Substitutions in a minibinder against a Rieske domain-containing protein

Our target is a Rieske domain-containing protein from Flavobacteriales, represented by this sequence: MKTPIFILLIFVALSCSNSDDNNPNLPDVAVNKTLYLNNPSNNNLLFAGGYVEINGGIKGIVVYRGNNDTFYAYDLACPHLAVDSCDKMIIEDGIFLVCTCDNTKFALALGGAPQSDTKYAAKAYNVIQEGKKLIITNY

We start from this minibinder of 82 residues: SEEEEIFRLDRELEVRIGKLTDPSLSYEERITKLNSLIIDAKKAHKKFKKSDGAYAQLFVKALENDVQMYKVLIEIVKKAMQ

Co-folded model of the target and the binder:
């Protein structure tokens, strides 16, 4: 049956396009942030589909609660443009990061995958959960 | 309680969306399951949208985002069928 293989290839292709280590458009900035899920400022992370913005990284960081207790963290710098050429991305409809300079969109739930022909995804950070604590790093 | 029901519903929706990665599912089955998720997420949204509880309003906002995500996934699957 070709259907299961094709769907699997779609998910694999989206994952393969998220090679954040090789993005010459963006400077390297050390990130080591801690969030506490029981802090009221982070209450949007209680349910899948929620997000919060925090300071840090190149132009700020969005932390997104995905499915199965999975958290994602993305830099708000437009990954496909020179870092000084555009302001930070905005969140649209709770599901896209949008580069306001050219309306290029990146899907929060899909690892920051671009919704256009650019090869760059939103720059992602590692997120490790220890109880009520989220540790966000680029190591 | 309302809080217990909200977290139970959230977990149930998360389990169901996670099952869509099963490689044995056809495109048609994935679309059917995603449409069912939209229906149930909208039902939960309607149930809690007028509640004054803090957890209810956080859940309502998250459900709005989830419905949009499910619609995007449906379009991805439809493109793959072509």
């Amino acid at each position: 049956m070709k259907t299961p293989i094709f769907i699997l290839l779609i998910f694999v292709a989206l994952s393969c396009s998220n090679s954040d280590d090789n993005n010459p458009n963006l400077p390297d900035v050390a990130v080591n942030k801690t969030l506490y899920l029981n802090n009221p400022s982070n209450n949007n992370l209680l349910f899948a589909g929620g997000y919060v913005e925090i300071n840090g990284g190149i132009k700020g960081i969005v932390v997104y609660r995905g499915n199965n207790d999975t958290f994602y963290a993305y830099d708000l710098a437009c990954p496909h443009l020179a870092v000084d050429s555009c302001d930070k991305m905005i969140i649209e409809d709770g599901i896209f990061l949008v580069c306001t300079c050219d309306n290029t969109k990146f899907a929060l739930a899909l690892g920051g995958a671009p919704q256009s022909d650019t090869k760059y995804a939103a720059k992602a950070y590692n997120v490790i959960q220890e109880g009520k604590k989220l540790i966000i790093t680029n190591y | 309680s309302e809080e217990e029901e909200i977290f139970r519903l959230d977990r149930e929706l998360e389990v169901r969306i996670g099952k869509l990665t099963d490689p044995s599912l056809s495109y048609e089955e994935r679309i059917t399951k995603l449409n069912s998720l939209i229906i149930d997420a909208k039902k939960a949204h309607k149930k809690f949208k007028k509640s004054d509880g803090a957890y209810a309003q956080l859940f309502v906002k998250a459900l709005e985002n989830d419905v949009q995500m499910y619609k995007v996934l449906i379009e991805i699957v439809k493109k793959a069928m072509q």

Every effect here comes from comparing predicted complexes, so structures and outcomes alike are computed rather than measured.

1. We begin with Pro23Trp, in a binder loop where the proline only grazes target Pro4. The substitution is predicted to be neutral, so we keep the starting design. The tryptophan lies against target Lys2 and Pro4, but these sit near the chain's end, which may be too flexible to reward a large ring.

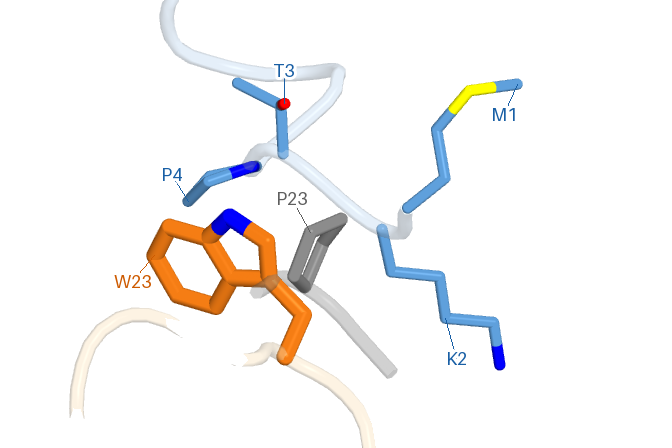
Pro23Trp beside target Lys2 and Pro4, with the old side chain in gray, the new one in orange and target residues in blue. In every panel, a dashed line is a polar contact in that particular model; the text goes by what most predictions agree on, which may be fewer bonds.

2. Next is Asp66Asn, in the binder's third helix, where the aspartate makes only slight contact with target Ala48 and Gly49. This candidate ranks far higher and becomes the best design so far. Asn66 forms a hydrogen bond to the backbone of target Ala48. Its amide can donate a hydrogen bond, which a charged carboxylate cannot, and is less costly to bury, so both properties probably help. Elsewhere, binder Thr21, Val72 and Ile76 pick up target Phe11, Phe96 and Ile10, respectively, while the first helix gives up its salt bridges to target Arg65 and Asp69.

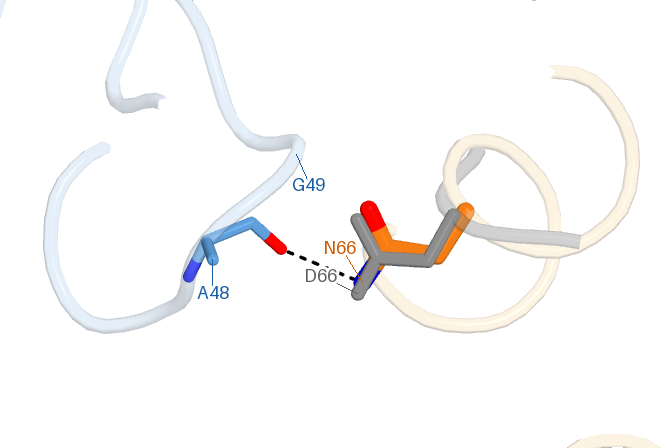
Asp66Asn with target Ala48 and Gly49.

3. Thr21Glu puts a charge in the first helix, where the threonine now rests on target Phe11. The ranking hardly moves, and we keep threonine. The glutamate meets target Pro4 instead, the binder shifts its pose, and binder Arg30 and Val77 leave target Ile7. With the pose changing, the side chain's own effect is hard to separate.

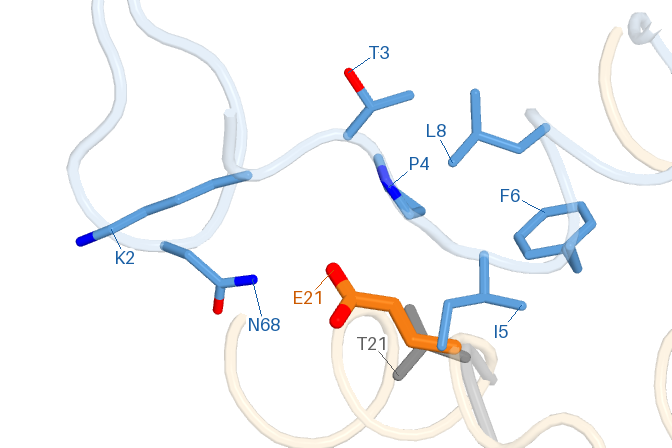
Thr21Glu with target residues including Pro4, Leu8 and Asn68.

4. Gln68Ala shortens a third-helix side chain that leans on target Ile95. The prediction is neutral, so glutamine stays. Alanine still reaches Ile95, which suggests that the glutamine's amide contributes little. Binder Arg11 also regains its salt bridge to target Asp69, with no net benefit.

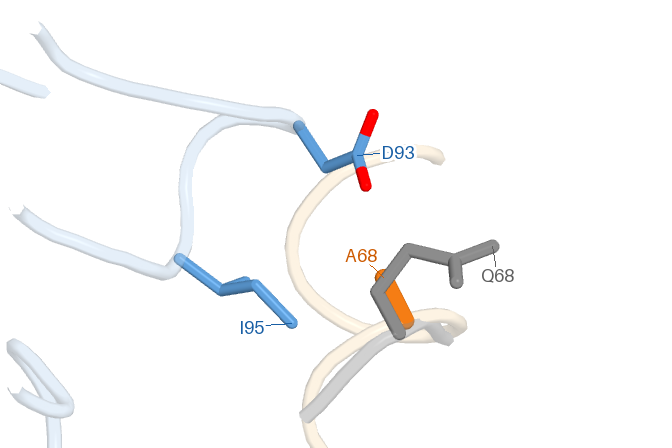
Gln68Ala beside target Asp93 and Ile95.

5. In the second helix, Tyr27Phe removes a hydroxyl group. The tyrosine lies against target Thr3, Pro4 and Ile7 and hydrogen-bonds to both the side chain and backbone of Thr3. This candidate ranks level with the best design so far and is set aside. Phenylalanine keeps the packing without the hydrogen bonds, so those bonds seem dispensable, perhaps because water can take their place.

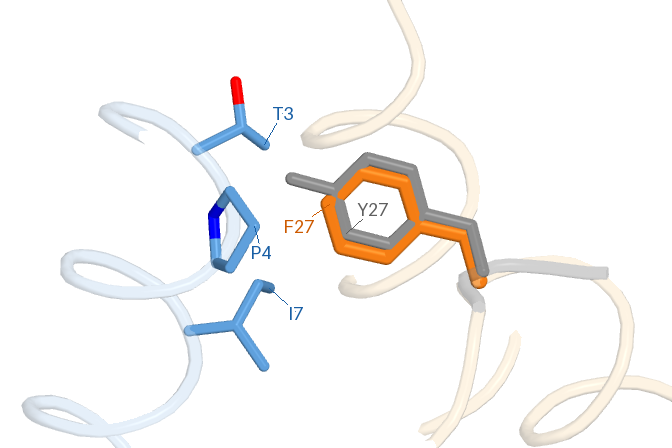
Tyr27Phe with target Thr3, Pro4 and Ile7.

6. Glu14Arg reverses a charge in the first helix. The glutamate touches target Asn67 and hydrogen-bonds to the backbone of target Asn68. In silico, the candidate underperforms, and we drop it. Arginine contacts target Ala48 and Asn67 and forms a salt bridge with target Asp69, but it also comes close to target Arg65. That repulsion may offset the new pairing, and lost packing on target Ile7 and Ile10 may add to the cost.

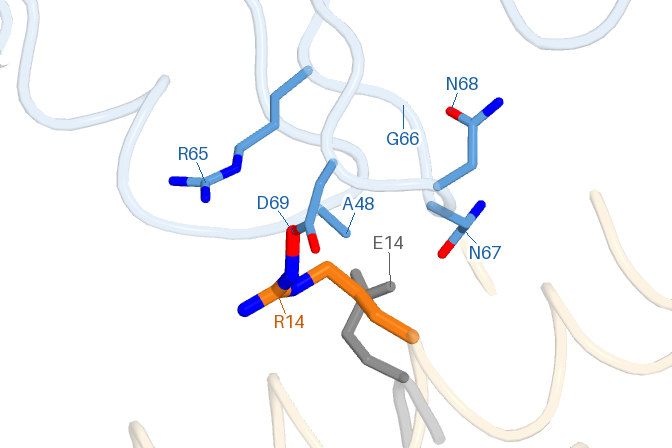
Glu14Arg among target Ala48, Arg65, Asn67 and Asp69.

7. Now consider Val72Ala, in the third helix, where valine sits against target Phe96. This is predicted to be deleterious, so valine remains. Alanine falls short of Phe96 and only brushes target Ile95. The likely cost is that less of this hydrophobic surface on the target's strand is shielded from water.

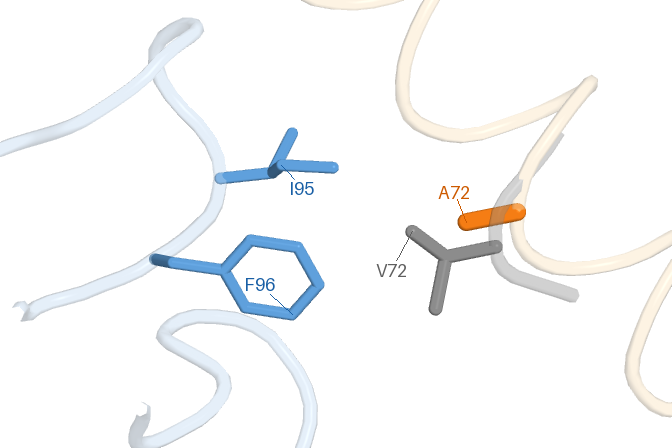
Val72Ala opposite target Ile95 and Phe96.

8. One helical turn away, Gln68Gly removes the side chain that contacts target Ile95. We see essentially no change in rank, and glutamine is retained. Glycine scarcely reaches Ile95, and binder Ile76 and Val77 lose their contacts with target Ile10 and Ile7. Taken with the alanine result, this suggests that binder position 68 carries little of the interface.

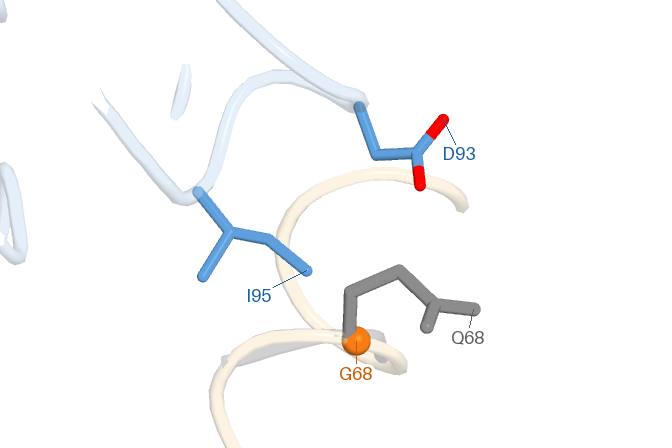
Gln68Gly beside target Asp93 and Ile95.

9. Ile17Gln makes a first-helix residue polar where it lies against target Asn67. The effect is predicted to be neutral, and isoleucine stays. Glutamine holds the same contact. Binder Glu14 regains its salt bridge with target Arg65, while binder Arg30 and Val77 lose target Ile7, so gains and losses may roughly cancel.

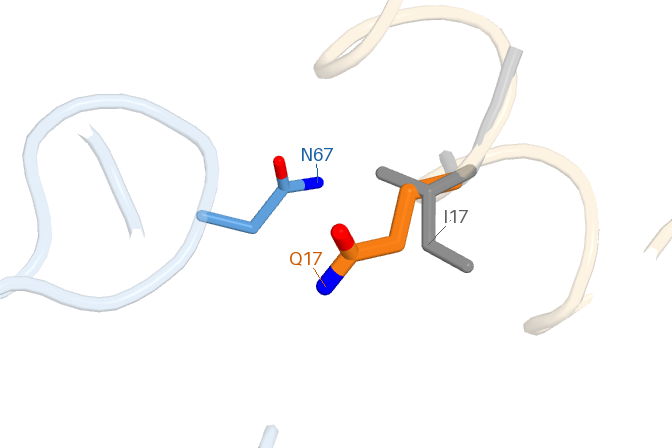
Ile17Gln next to target Asn67.

10. With Asn65Arg we return to the third helix. The binder's asparagine hydrogen-bonds to the backbone of target Gly49 and fits against both target Gly49 and Gly94. The candidate ranks lower and is not carried forward. Arginine preserves the interactions with Gly49 but loses Gly94, and some packing on target Ile7 and Ile10 also goes. Glycines allow a close approach to the backbone, which plausibly suits a compact amide better than a long, charged side chain.

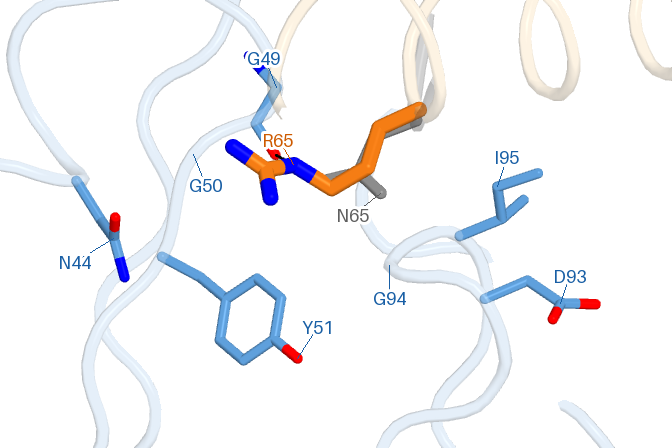
Asn65Arg with target residues including Gly49, Tyr51 and Gly94.

11. Leu58Lys lies earlier in the same helix, where leucine contacts target Asn43, Asn44 and Phe47. It underperforms the best design so far in silico, so we keep leucine. Lysine still reaches Asn43 and Phe47, but no longer Asn44. A branched hydrocarbon probably fills this spot better, and it avoids the cost of stripping water from a charged group.

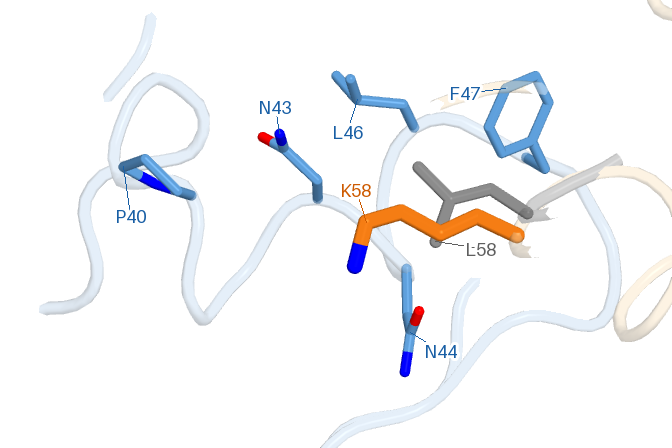
Leu58Lys with target Asn43, Asn44 and Phe47.

12. Thr21His places a ring where the first-helix threonine meets target Phe11. The two designs rank about equally, and threonine stays. Histidine keeps the contact with Phe11 and adds a hydrogen bond to its backbone, while binder Arg30 and Val77 come away from target Ile7. The new bond may be worth little, or the lost packing may balance it.

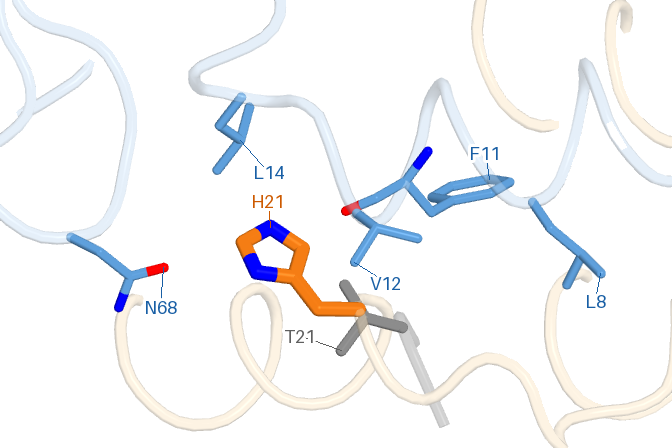
Thr21His near target Leu8, Phe11 and Val12.

13. Met69Leu exchanges one hydrophobic residue for another in the third helix, where methionine touches target Ala109. The substitution is predicted to be beneficial, and it joins Asp66Asn in the best design so far. Leucine also touches Ala109. Binder Arg11 recovers its salt bridge to target Asp69, but like charges approach each other nearby and some packing on the target's N-terminal helix is lost. The contacts do not explain the gain, though leucine, being less flexible, may cost less to hold in place.

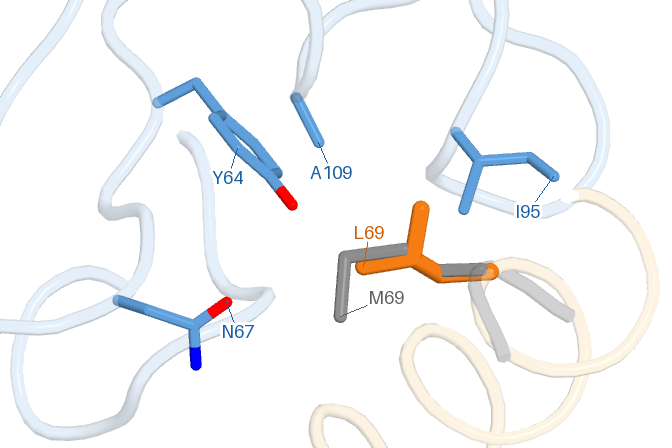
Met69Leu among target Tyr64, Asn67, Ile95 and Ala109.

14. On that background comes Glu14Val. The first-helix glutamate contacts target Asn67, hydrogen-bonds to the backbone of target Asn68 and sits near the negative charge of target Asp69. This candidate outperforms in silico, and we carry it forward. Valine keeps the Asn67 contact and sheds both the hydrogen bond and the repulsion. Binder Asp10 gains a hydrogen bond to the backbone of target Ala48, binder Asn66 gains one to target Asn67, and binder Tyr55 reaches target Phe47. Recall that arginine ranks lower here: with target Arg65 and Asp69 both nearby, either charge may meet repulsion, which valine avoids.

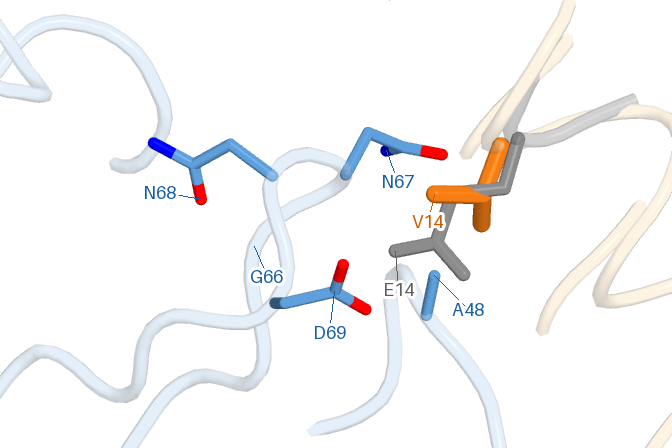
Glu14Val with target Ala48, Asn67, Asn68 and Asp69.

15. Val72Phe enlarges a third-helix residue that at this stage contacts target Ile95 and Phe96. The candidate ranks higher and becomes the best design so far. Phenylalanine keeps both neighbors and extends to target Ala107, Leu110 and Gln115, while binder Leu69 trades target Ala109 for target Asn67. Alanine ranks below valine here and phenylalanine above it, which suggests a largely hydrophobic patch that rewards fuller coverage.

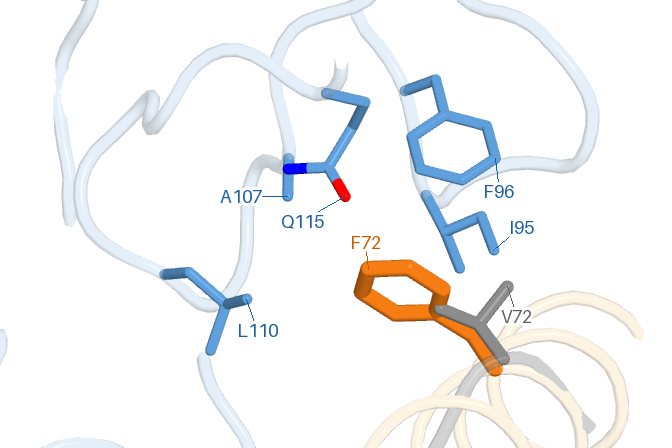
Val72Phe among target Ile95, Phe96, Ala107, Leu110 and Gln115.

16. Leu69Met puts the starting residue into this changed third helix, where leucine now lies against target Asn67. It is predicted to be deleterious, and leucine stays. Methionine only skims target Tyr64, Asn67, Ile95 and Ala109, and binder Asn66 loses its hydrogen bond to target Asn67. Leucine thus outranks methionine in two backgrounds, possibly because its branched shape seats this part of the helix more snugly.

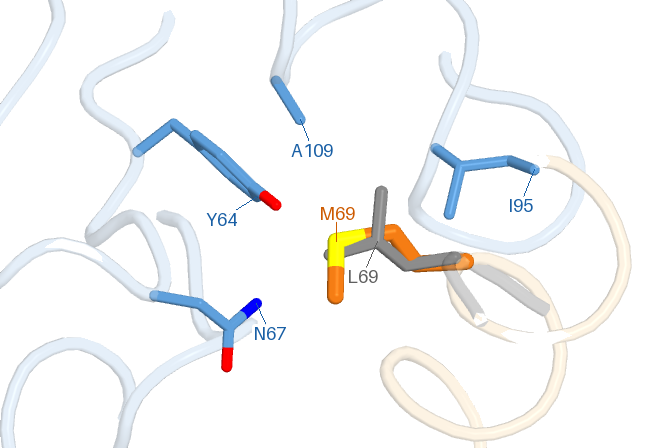
Leu69Met among target Tyr64, Asn67, Ile95 and Ala109.

17. Phe59Tyr adds a hydroxyl to a third-helix ring that rests on target Phe47. The predicted effect is neutral, so we keep phenylalanine. Tyrosine makes the same contact, and binder Leu69 touches target Ala109 again. The hydroxyl finds no hydrogen-bond partner on the target, so the shared aromatic ring probably does the work.

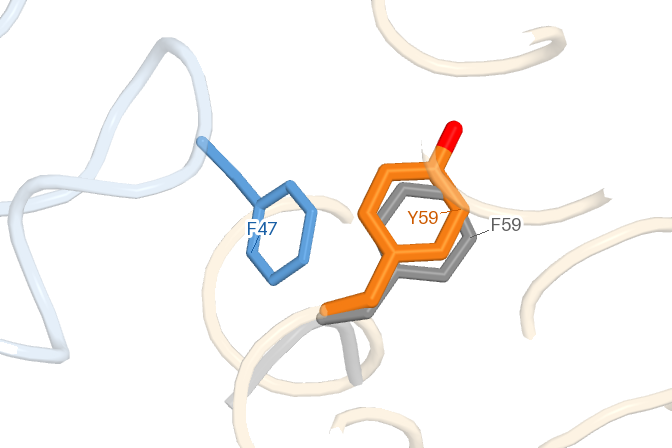
Phe59Tyr next to target Phe47.

The best design overall carries Glu14Val/Asp66Asn/Met69Leu/Val72Phe and ranks far higher than the start, with a confidently predicted interface. Here is its sequence: SEEEEIFRLDRELVVRIGKLTDPSLSYEERITKLNSLIIDAKKAHKKFKKSDGAYAQLFVKALENNVQLYKFLIEIVKKAMQ

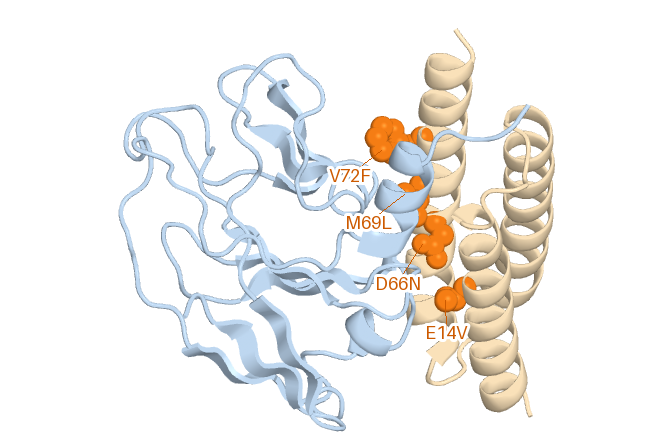
The whole final complex, with the target in pale blue, the binder in pale orange and the side chains that differ from the start as orange spheres.

So what does this target want from a binder? The predictions put most of the weight on the binder's third helix. They favor asparagine at 66, the largest single gain, and at 65, both hydrogen-bonding to the backbone of the target's Ala48 and Gly49 loop. They prefer leucine to methionine at 69, and phenylalanine at 72 to cover the patch around target Ile95 and Phe96. They also favor leucine at 58, which surrounds target Phe47 together with binder Ile6, Phe7, Asp10, Tyr55 and Phe59, although only positions 58 and 59 of that group are tested. In the first helix, they favor a compact, uncharged residue at 14.

The choices predicted to weaken binding are aspartate at binder position 66, a long positive side chain at 58 or 65, either charge at 14, and a small residue at 72. Binder positions 17, 21, 23 and 68 tolerate the substitutions tried, and 27 and 59 accept either phenylalanine or tyrosine. An extra salt bridge, or a hydrogen bond at the rim, does not reliably raise the ranking. The predictions favor neutral amides against the target's exposed backbone, flanked by hydrophobic side chains that fit closely.